# Interface mutations in a minibinder against a Glycomycetaceae anti-sigma factor antagonist

Target, an anti-sigma factor antagonist from Glycomycetaceae (possibly a single domain): MGQDTLQPARRDGVRGTSGDGAPEPELGLGLSTVGDYAVISVTGEIDMYTAPQLREAVRQLSSEGRMRVAIDLTPTEFCDSTGLGVLIGARRRLSDAGGSLVVVCANPRIRKLLDLTGLDKVLDVREAVPGE

Starting minibinder, 74 residues: SRELARLTARRPRLVRRWVDRGPLPEELPEMLEGFVQVKLKSIAYAKARSPEEKRRLADEMREILDRAERRLAQ

Co-folded model of the target and the binder:
Amino acid sequence: MGQDTLQPARRDGVRGTSGDGAPEPELGLGLSTVGDYAVISVTGEIDMYTAPQLREAVRQLSSEGRMRVAIDLTPTEFCDSTGLGVLIGARRRLSDAGGSLVVVCANPRIRKLLDLTGLDKVLDVREAVPGE
Amino acid sequence: SRELARLTARRPRLVRRWVDRGPLPEELPEMLEGFVQVKLKSIAYAKARSPEEKRRLADEMREILDRAERRLAQ
Repeated sequence: MGQDTLQPARRDGVRGTSGDGAPEPELGLGLSTVGDYAVISVTGEIDMYTAPQLREAVRQLSSEGRMRVAIDLTPTEFCDSTGLGVLIGARRRLSDAGGSLVVVCANPRIRKLLDLTGLDKVLDVREAVPGE
Repeated sequence: SRELARLTARRPRLVRRWVDRGPLPEELPEMLEGFVQVKLKSIAYAKARSPEEKRRLADEMREILDRAERRLAQ
């Protein structure tokens, strides 16, 4: 797979299902551990077609008993209101299980979206993963 | 103005209610888009010179926030 190079031609387009040879929208999800945190590093664009992948990754970590989760949006190119909805749902799921969510984001456009929606006052947003 | 400050403070208050209590609505993405519009309208309100324009913007912000609040009450 030597070509995960960017191809973000459009942000407003809706991608169909796979099957015609066009690349499917997909998130790059990297899983790691930093201190007590299970870290999900998110590469690519979070929209209505890719957001379910992130939601499922959080569900799996929670089902495995991981209580401290960091979603790292630093390599994320784009996030819309659907992606923000996933962050809200992740916080709720982890909180219900007695855990917590940190959102890591150095991207100023995504931080602006958090400000415009008011989520920056509700989510724990940091510039780096806790504990390094 | 006090009215503007009160309107804009409703966004984080409603978001906190979603996160902490109540069911998360299926229309959450659309409601978040509405909150973006409230913030943008609040900026336009601060720049408006006409009382009529200020009133129109405040009414629009209030309608968006009232709709979001009704969904949380369900």

The site is a largely helical surface of the target. Its nonpolar side chains include Leu84, Ile88, Leu116, Leu119 and Val122, accompanied by the polar Ser81, Thr82 and Thr117 and the basic Arg91, Arg92 and Lys121. The binder meets this surface with its first two helices and the loop between them.

All structures and binding changes described here come from a computational model's assessment of predicted interfaces, and none is measured. Each variant is made from, and compared with, the best design so far, called the incumbent.

## Helix 1 and helix 2 along the nonpolar surface

The thing to know about V19W is that it is predicted to weaken the interaction with the target greatly. In the starting design, Val19 on binder helix 1 rests against target Arg91 and Val122. With tryptophan there, the model cannot place the binder reliably, so no new contacts can be assigned. The indole may be too bulky for a space that accommodates valine, and the starting design remains the incumbent.

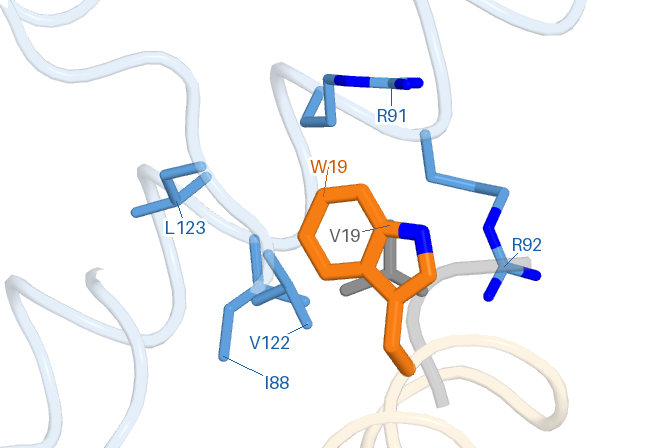
V19W near target Ile88, Arg91, Arg92 and Val122, with the old side chain in gray, the new one in orange and target residues in blue. Here and below, any dashes link polar atoms that lie close in one sampled model; the text goes by what most predictions agree on, which may be fewer bonds.

For the binder carrying K39Y, the predicted association with the target is disfavored relative to the incumbent. Lys39, on binder helix 2, lies against target Leu116. Tyrosine preserves that contact and adds a hydrogen bond to target Lys112, so the contacts alone do not explain the decline. One possibility is that a positive charge is useful near target Asp115. Lysine is retained.

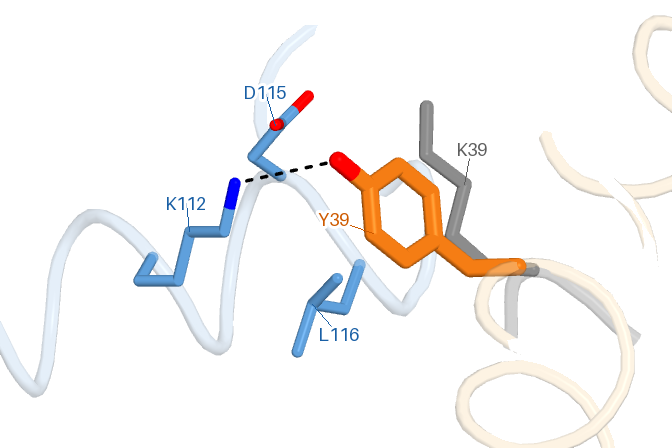
K39Y with target Lys112, Asp115 and Leu116.

In our computational screen, V19P is predicted to weaken binding severely. The valine's contacts with target Arg91 and Val122 give way to a complex whose arrangement is uncertain. Proline lacks an amide hydrogen and restricts the backbone, so it plausibly distorts the end of helix 1, where binder Asp20 forms a salt bridge with target Arg91. The mutation is discarded.

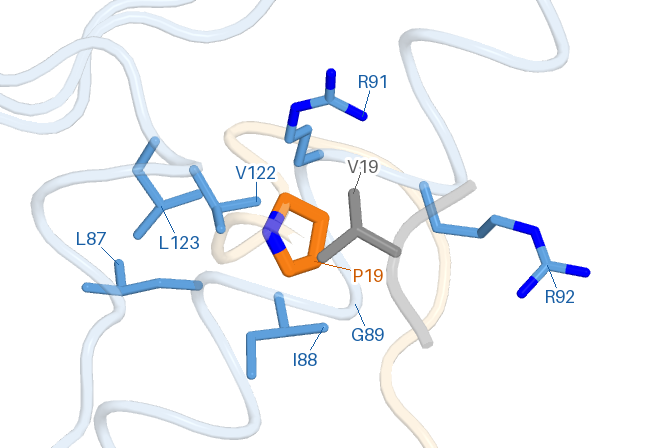
V19P laid onto the earlier design's pose, with target Ile88, Arg91, Arg92 and Val122.

What V15Y produces, where the target is concerned, is much weaker predicted binding. Val15 on binder helix 1 sits against target Leu119 and Val122. Tyrosine still meets Leu119 but trades Val122 for target Thr117 and Gly118, and hydrogen bonds to the Thr117 backbone. Meanwhile, binder Leu32 loses contact with Thr117, and binder Arg16 comes close to the similarly charged target Arg91. The larger ring appears to disturb its neighbors at a cost that the hydrogen bond does not repay. Valine stays.

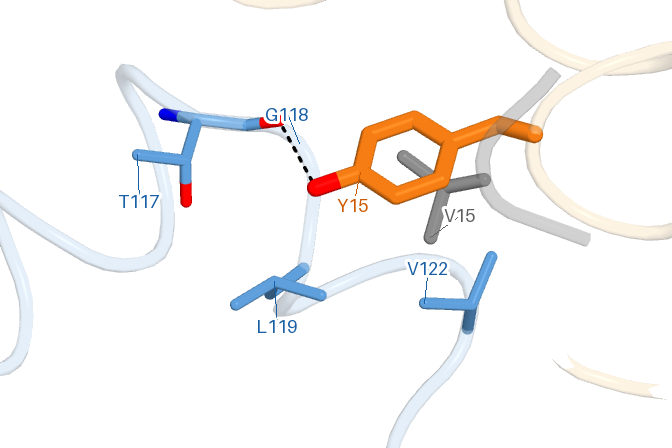
V15Y with target Thr117, Gly118, Leu119 and Val122.

When introduced into this binder, L40I has essentially no effect on computed binding to the target. Leu40 on binder helix 2 only grazes target Leu116, and isoleucine makes no persistent contact. An exchange of similar nonpolar side chains at the margin probably leaves little to gain or lose, and it is not carried forward.

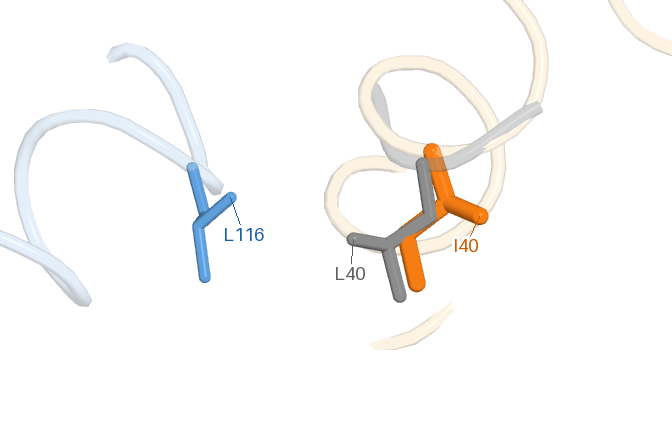
L40I with target Leu116.

The thing to know about K39V is that it weakens the modelled interaction with the target. Valine touches target Leu116 as lysine does, but binder Pro12 loses its contact with target Lys121. Since both tyrosine and valine maintain the Leu116 contact and still fall short, the charge or flexible reach of lysine seems to matter. The incumbent is unchanged.

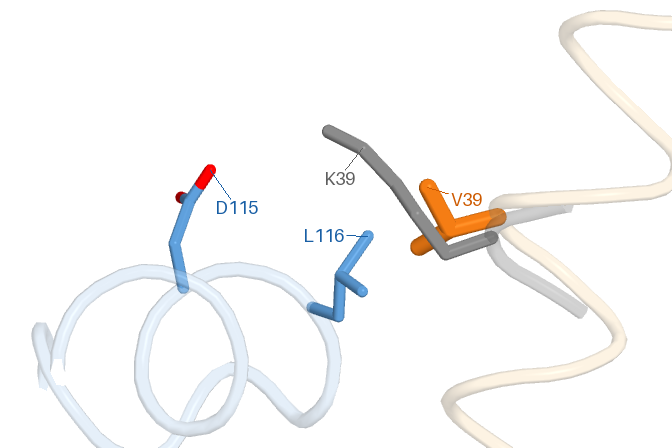
K39V with target Asp115 and Leu116.

For the binder carrying V19Q, the computed association with the target is strongly disfavored relative to the incumbent. Glutamine keeps contact with target Arg91, hydrogen bonds to it and reaches target Ile88, but gives up the valine's contact with target Val122. A polar amide is costly to remove from water and may be a poor replacement for a compact nonpolar group here. Val19 is kept.

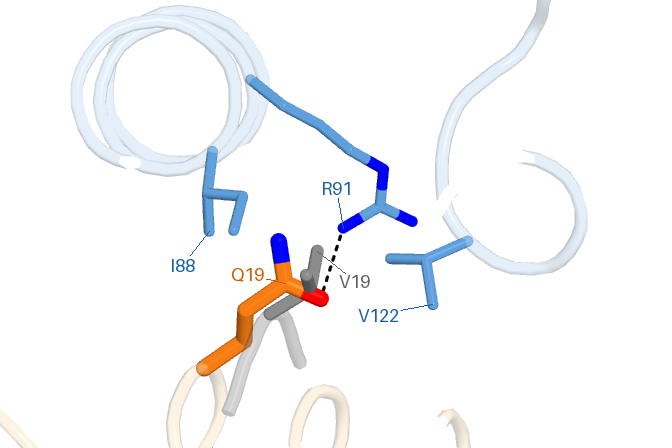
V19Q with target Ile88, Arg91 and Val122.

## The middle of helix 2

In our computational screen, L32E is predicted to weaken binding sharply. Binder Leu32 spans target Leu84, Ile88 and Thr117, whereas the glutamate variant yields no trustworthy bound arrangement. A likely reason is that a carboxylate would have to shed water against a mostly nonpolar patch, with no positive partner among those residues. The mutation is rejected.

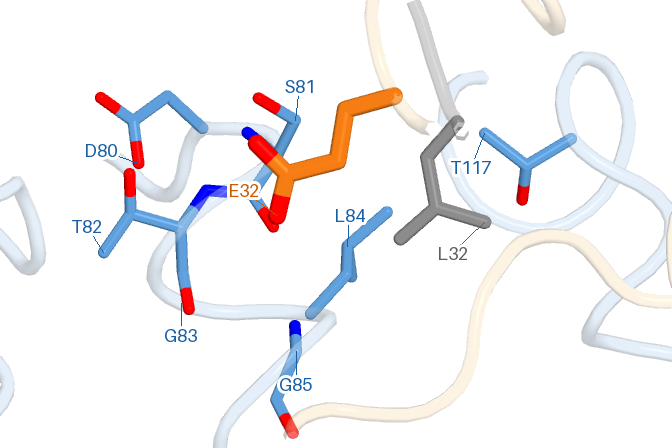
L32E laid onto the earlier design's pose, with target Asp80, Ser81, Leu84, Gly85 and Thr117.

What F35Q produces, where the target is concerned, is nearly unaltered predicted binding. Binder Phe35 leans on target Thr117, while glutamine only brushes Thr117 and the adjacent Leu116. Elsewhere, binder Leu32 gains contact with target Leu119, and binder Arg16 approaches the positive charge of target Arg91. Either these changes offset one another or the aromatic ring contributes little. The incumbent keeps phenylalanine.

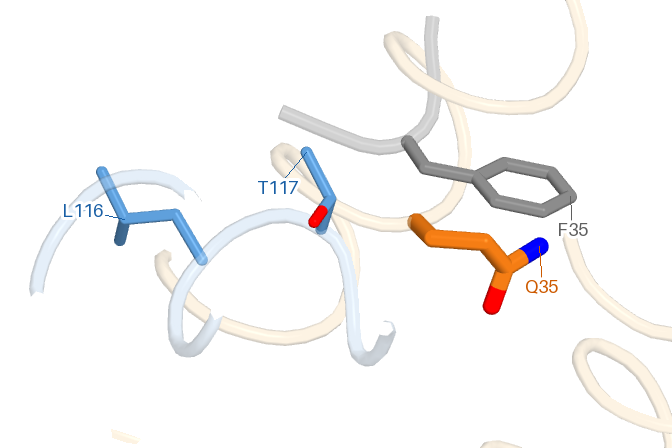
F35Q with target Leu116 and Thr117.

When introduced into this binder, Q37E improves predicted binding to the target. Neither glutamine nor glutamate at this helix 2 position has a lasting contact with the target, so direct contacts do not account for the gain. The added negative charge might stabilize the binder or act on the target at a distance, although neither is demonstrated. The Q37E variant becomes the incumbent.

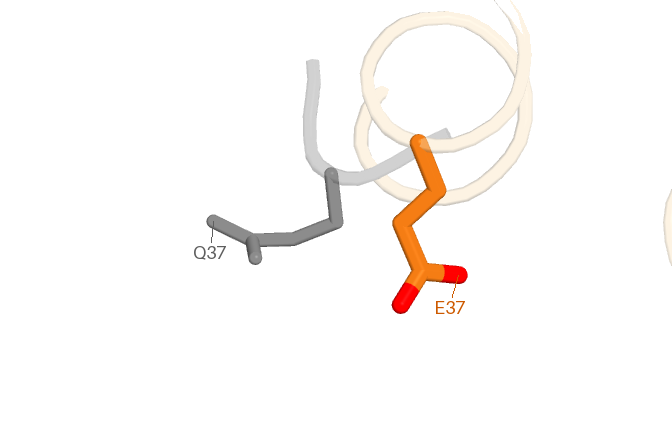
Q37E, with no target residue close enough to be drawn.

## Helix 1 and the surface around target Leu119

The thing to know about P12A is that it is predicted to strengthen the interaction with the target. In the incumbent, binder Pro12 only skims target Lys121 and Val122, and alanine has no consistent contact at all. The gains lie elsewhere: binder Trp18 meets target Leu119, binder Pro25 meets target Ser81, and binder Glu26 forms a salt bridge with target Arg55. Binder Val15, however, parts from target Val122. Alanine suits a helix much better than proline does, so it may let helix 1 and the following loop settle more favorably. The incumbent now carries Q37E+P12A.

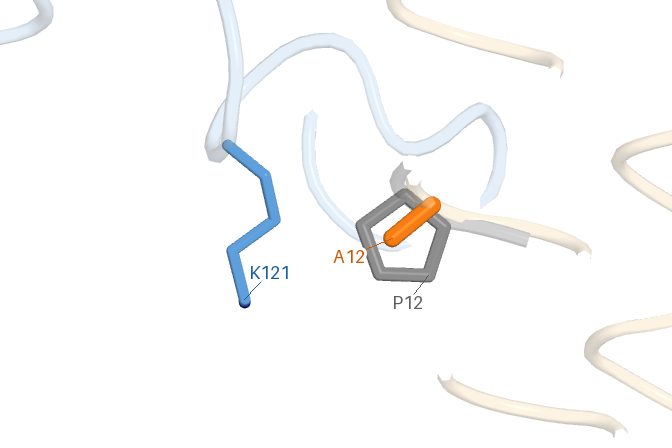
P12A with target Lys121.

For the binder carrying W18F, the modelled association with the target is disfavored relative to the incumbent. Trp18 on binder helix 1 covers target Ile88 and Leu119, and its backbone hydrogen bonds to target Arg92. Phenylalanine retains just a glancing contact with Ile88. Binder Leu24 also loses Ile88, and binder Leu32 loses target Thr117, which suggests that the larger indole both fills space and supports nearby packing. Tryptophan is retained.

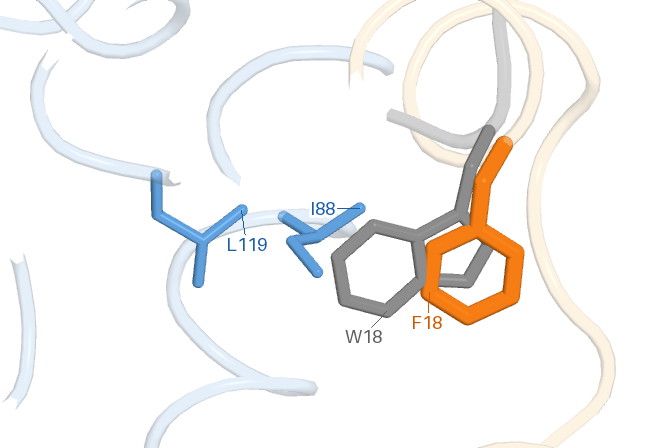
W18F with target Ile88 and Leu119.

In our computational screen, V19Y is predicted to weaken binding. In this incumbent, binder Val19 contacts target Arg91 and Val122, and its backbone hydrogen bonds to target Arg92. Tyrosine loses Arg91, keeps the others, extends to target Ile88 and Leu119, and hydrogen bonds to the backbone of target Thr117. Binder Trp18 in turn loses both Ile88 and Leu119, so the rings probably compete for the same surface. In the binder loop, Pro25 leaves target Ser81 while Glu26 gains target Thr82. The penalty is milder than for the earlier mutations at position 19, but the background also differs. Valine stays.

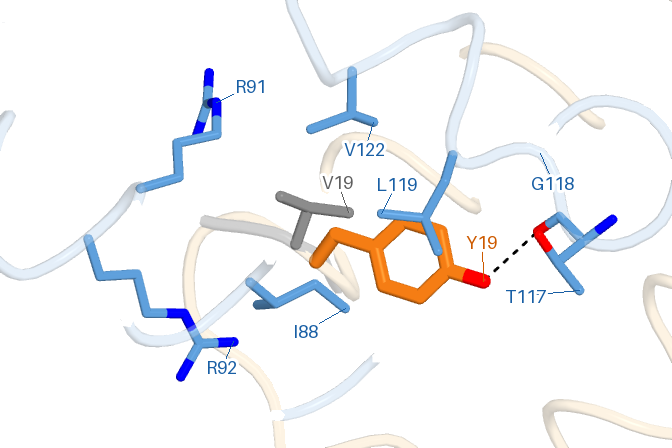
V19Y with target Ile88, Arg91, Arg92, Thr117, Leu119 and Val122.

## The contact face of helix 2 and the adjoining loop

What L32A produces, where the target is concerned, is far weaker computed binding. Binder Leu32 now lies against target Ser81, Leu84 and Thr117, and alanine scarcely reaches even Thr117. The effect spreads to helix 1, where binder Trp18 and Val19 lose their backbone hydrogen bonds to target Arg92, and Trp18 loses target Leu119. New contacts from binder Pro23 to target Ile88 and from binder Leu28 to target Gly85 do not compensate. Together with L32E, this suggests that nonpolar bulk at position 32 helps seat the whole binder. Leucine is kept.

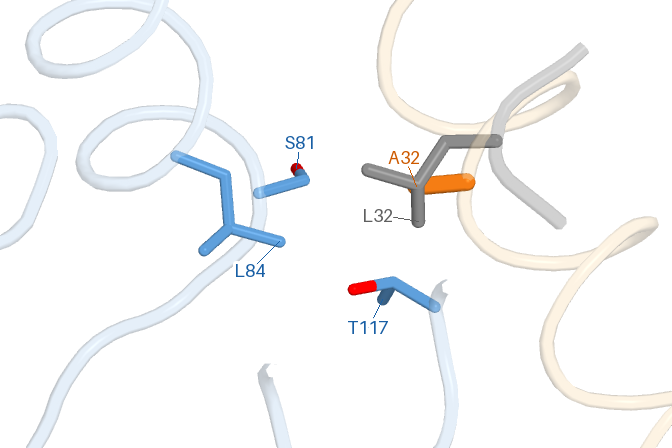
L32A with target Ser81, Leu84 and Thr117.

When introduced into this binder, V36A impairs predicted binding to the target. Val36 on binder helix 2 contacts target Thr117 in the incumbent. Alanine instead meets target Leu116, as does binder Leu40. The helix may shift around the smaller side chain without recovering the fit that valine provides, and the mutation is not adopted.

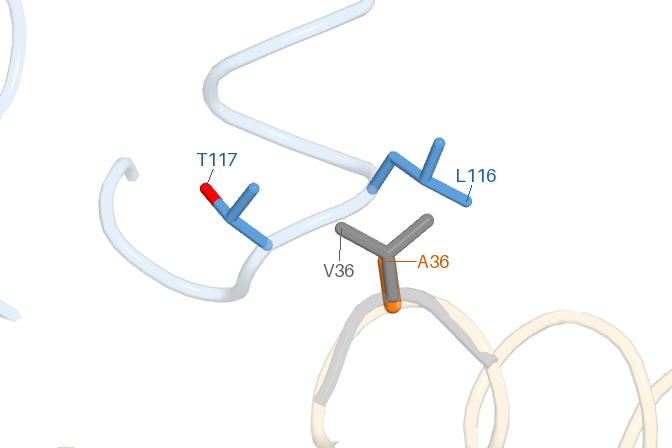
V36A with target Leu116 and Thr117.

The thing to know about P25Q is that it leaves the predicted interaction with the target about where it was. Pro25 in the binder loop lies across target Ser81, Gly85 and Ile88, whereas glutamine has no stable contact. Binder Pro23 picks up Ile88 and binder Leu28 picks up Gly85, while binder Val15, Arg16 and Trp18 lose their packing against target Gly118, Val122 and Ile88, respectively. Neighboring loop residues appear able to cover much of the vacated surface. The incumbent stands.

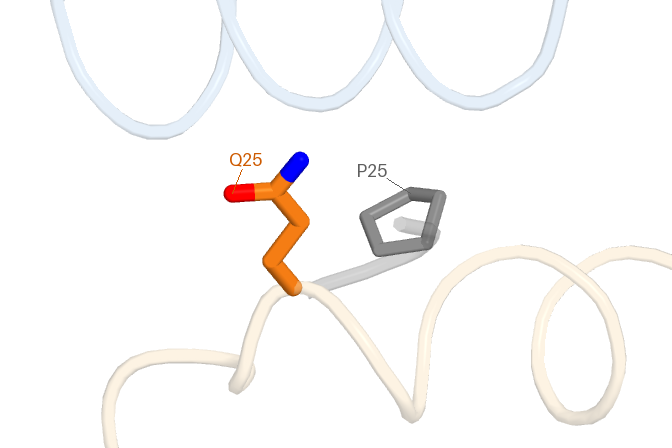
P25Q, with the old binder laid onto the new pose and no target residue close enough to be drawn.

## The interface as a whole

The best design overall carries P12A+Q37E. Its predicted binding is far better than that of the starting design, and its interface is modelled with confidence.

Final sequence: SRELARLTARRARLVRRWVDRGPLPEELPEMLEGFVEVKLKSIAYAKARSPEEKRRLADEMREILDRAERRLAQ

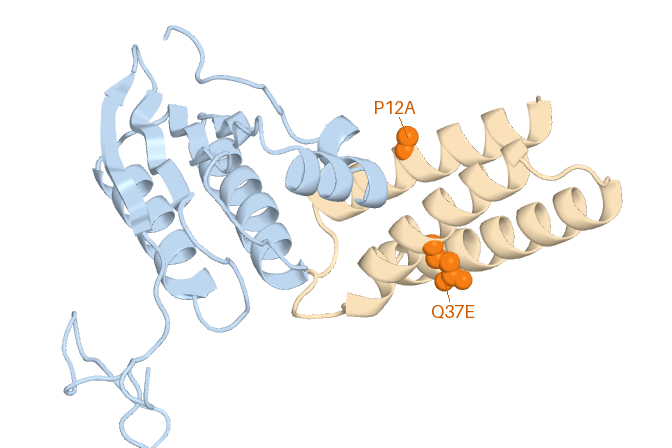
The whole final complex, with the target in pale blue, the binder in pale orange and the side chains changed by P12A+Q37E as orange spheres.

The predictions favor a closely fitted nonpolar core. Binder position 32 calls for a leucine-sized hydrophobic side chain against target Leu84 and Thr117, and position 18 prefers tryptophan to phenylalanine over target Ile88 and Leu119. Compact valines at binder positions 15, 19 and 36 outperform every replacement tried. At position 39, the preference is for lysine, which in the final model lies on target Leu116 and forms a salt bridge with target Asp115.

Around this core, the model pairs binder Asp20 with target Arg91 and binder Glu26 with target Arg55, although no variant tests those side chains directly. Target Arg92 hydrogen bonds to the binder backbone at positions 18, 19 and 22. Binder positions 25, 35 and 40 each tolerate the mutation tried, while alanine at 12 and glutamate at 37 improve predicted binding without any lasting target contact of their own.

The predictions argue against shrinking binder positions 18, 32 or 36, placing a negative charge at 32, crowding 15 or 19 with aromatic rings, and putting glutamine at 19. They also disfavor new hydrogen bonds that come at the expense of existing packing. What they favor for this target is a binder that preserves its nonpolar fit and keeps proline out of positions 12 and 19 in helix 1.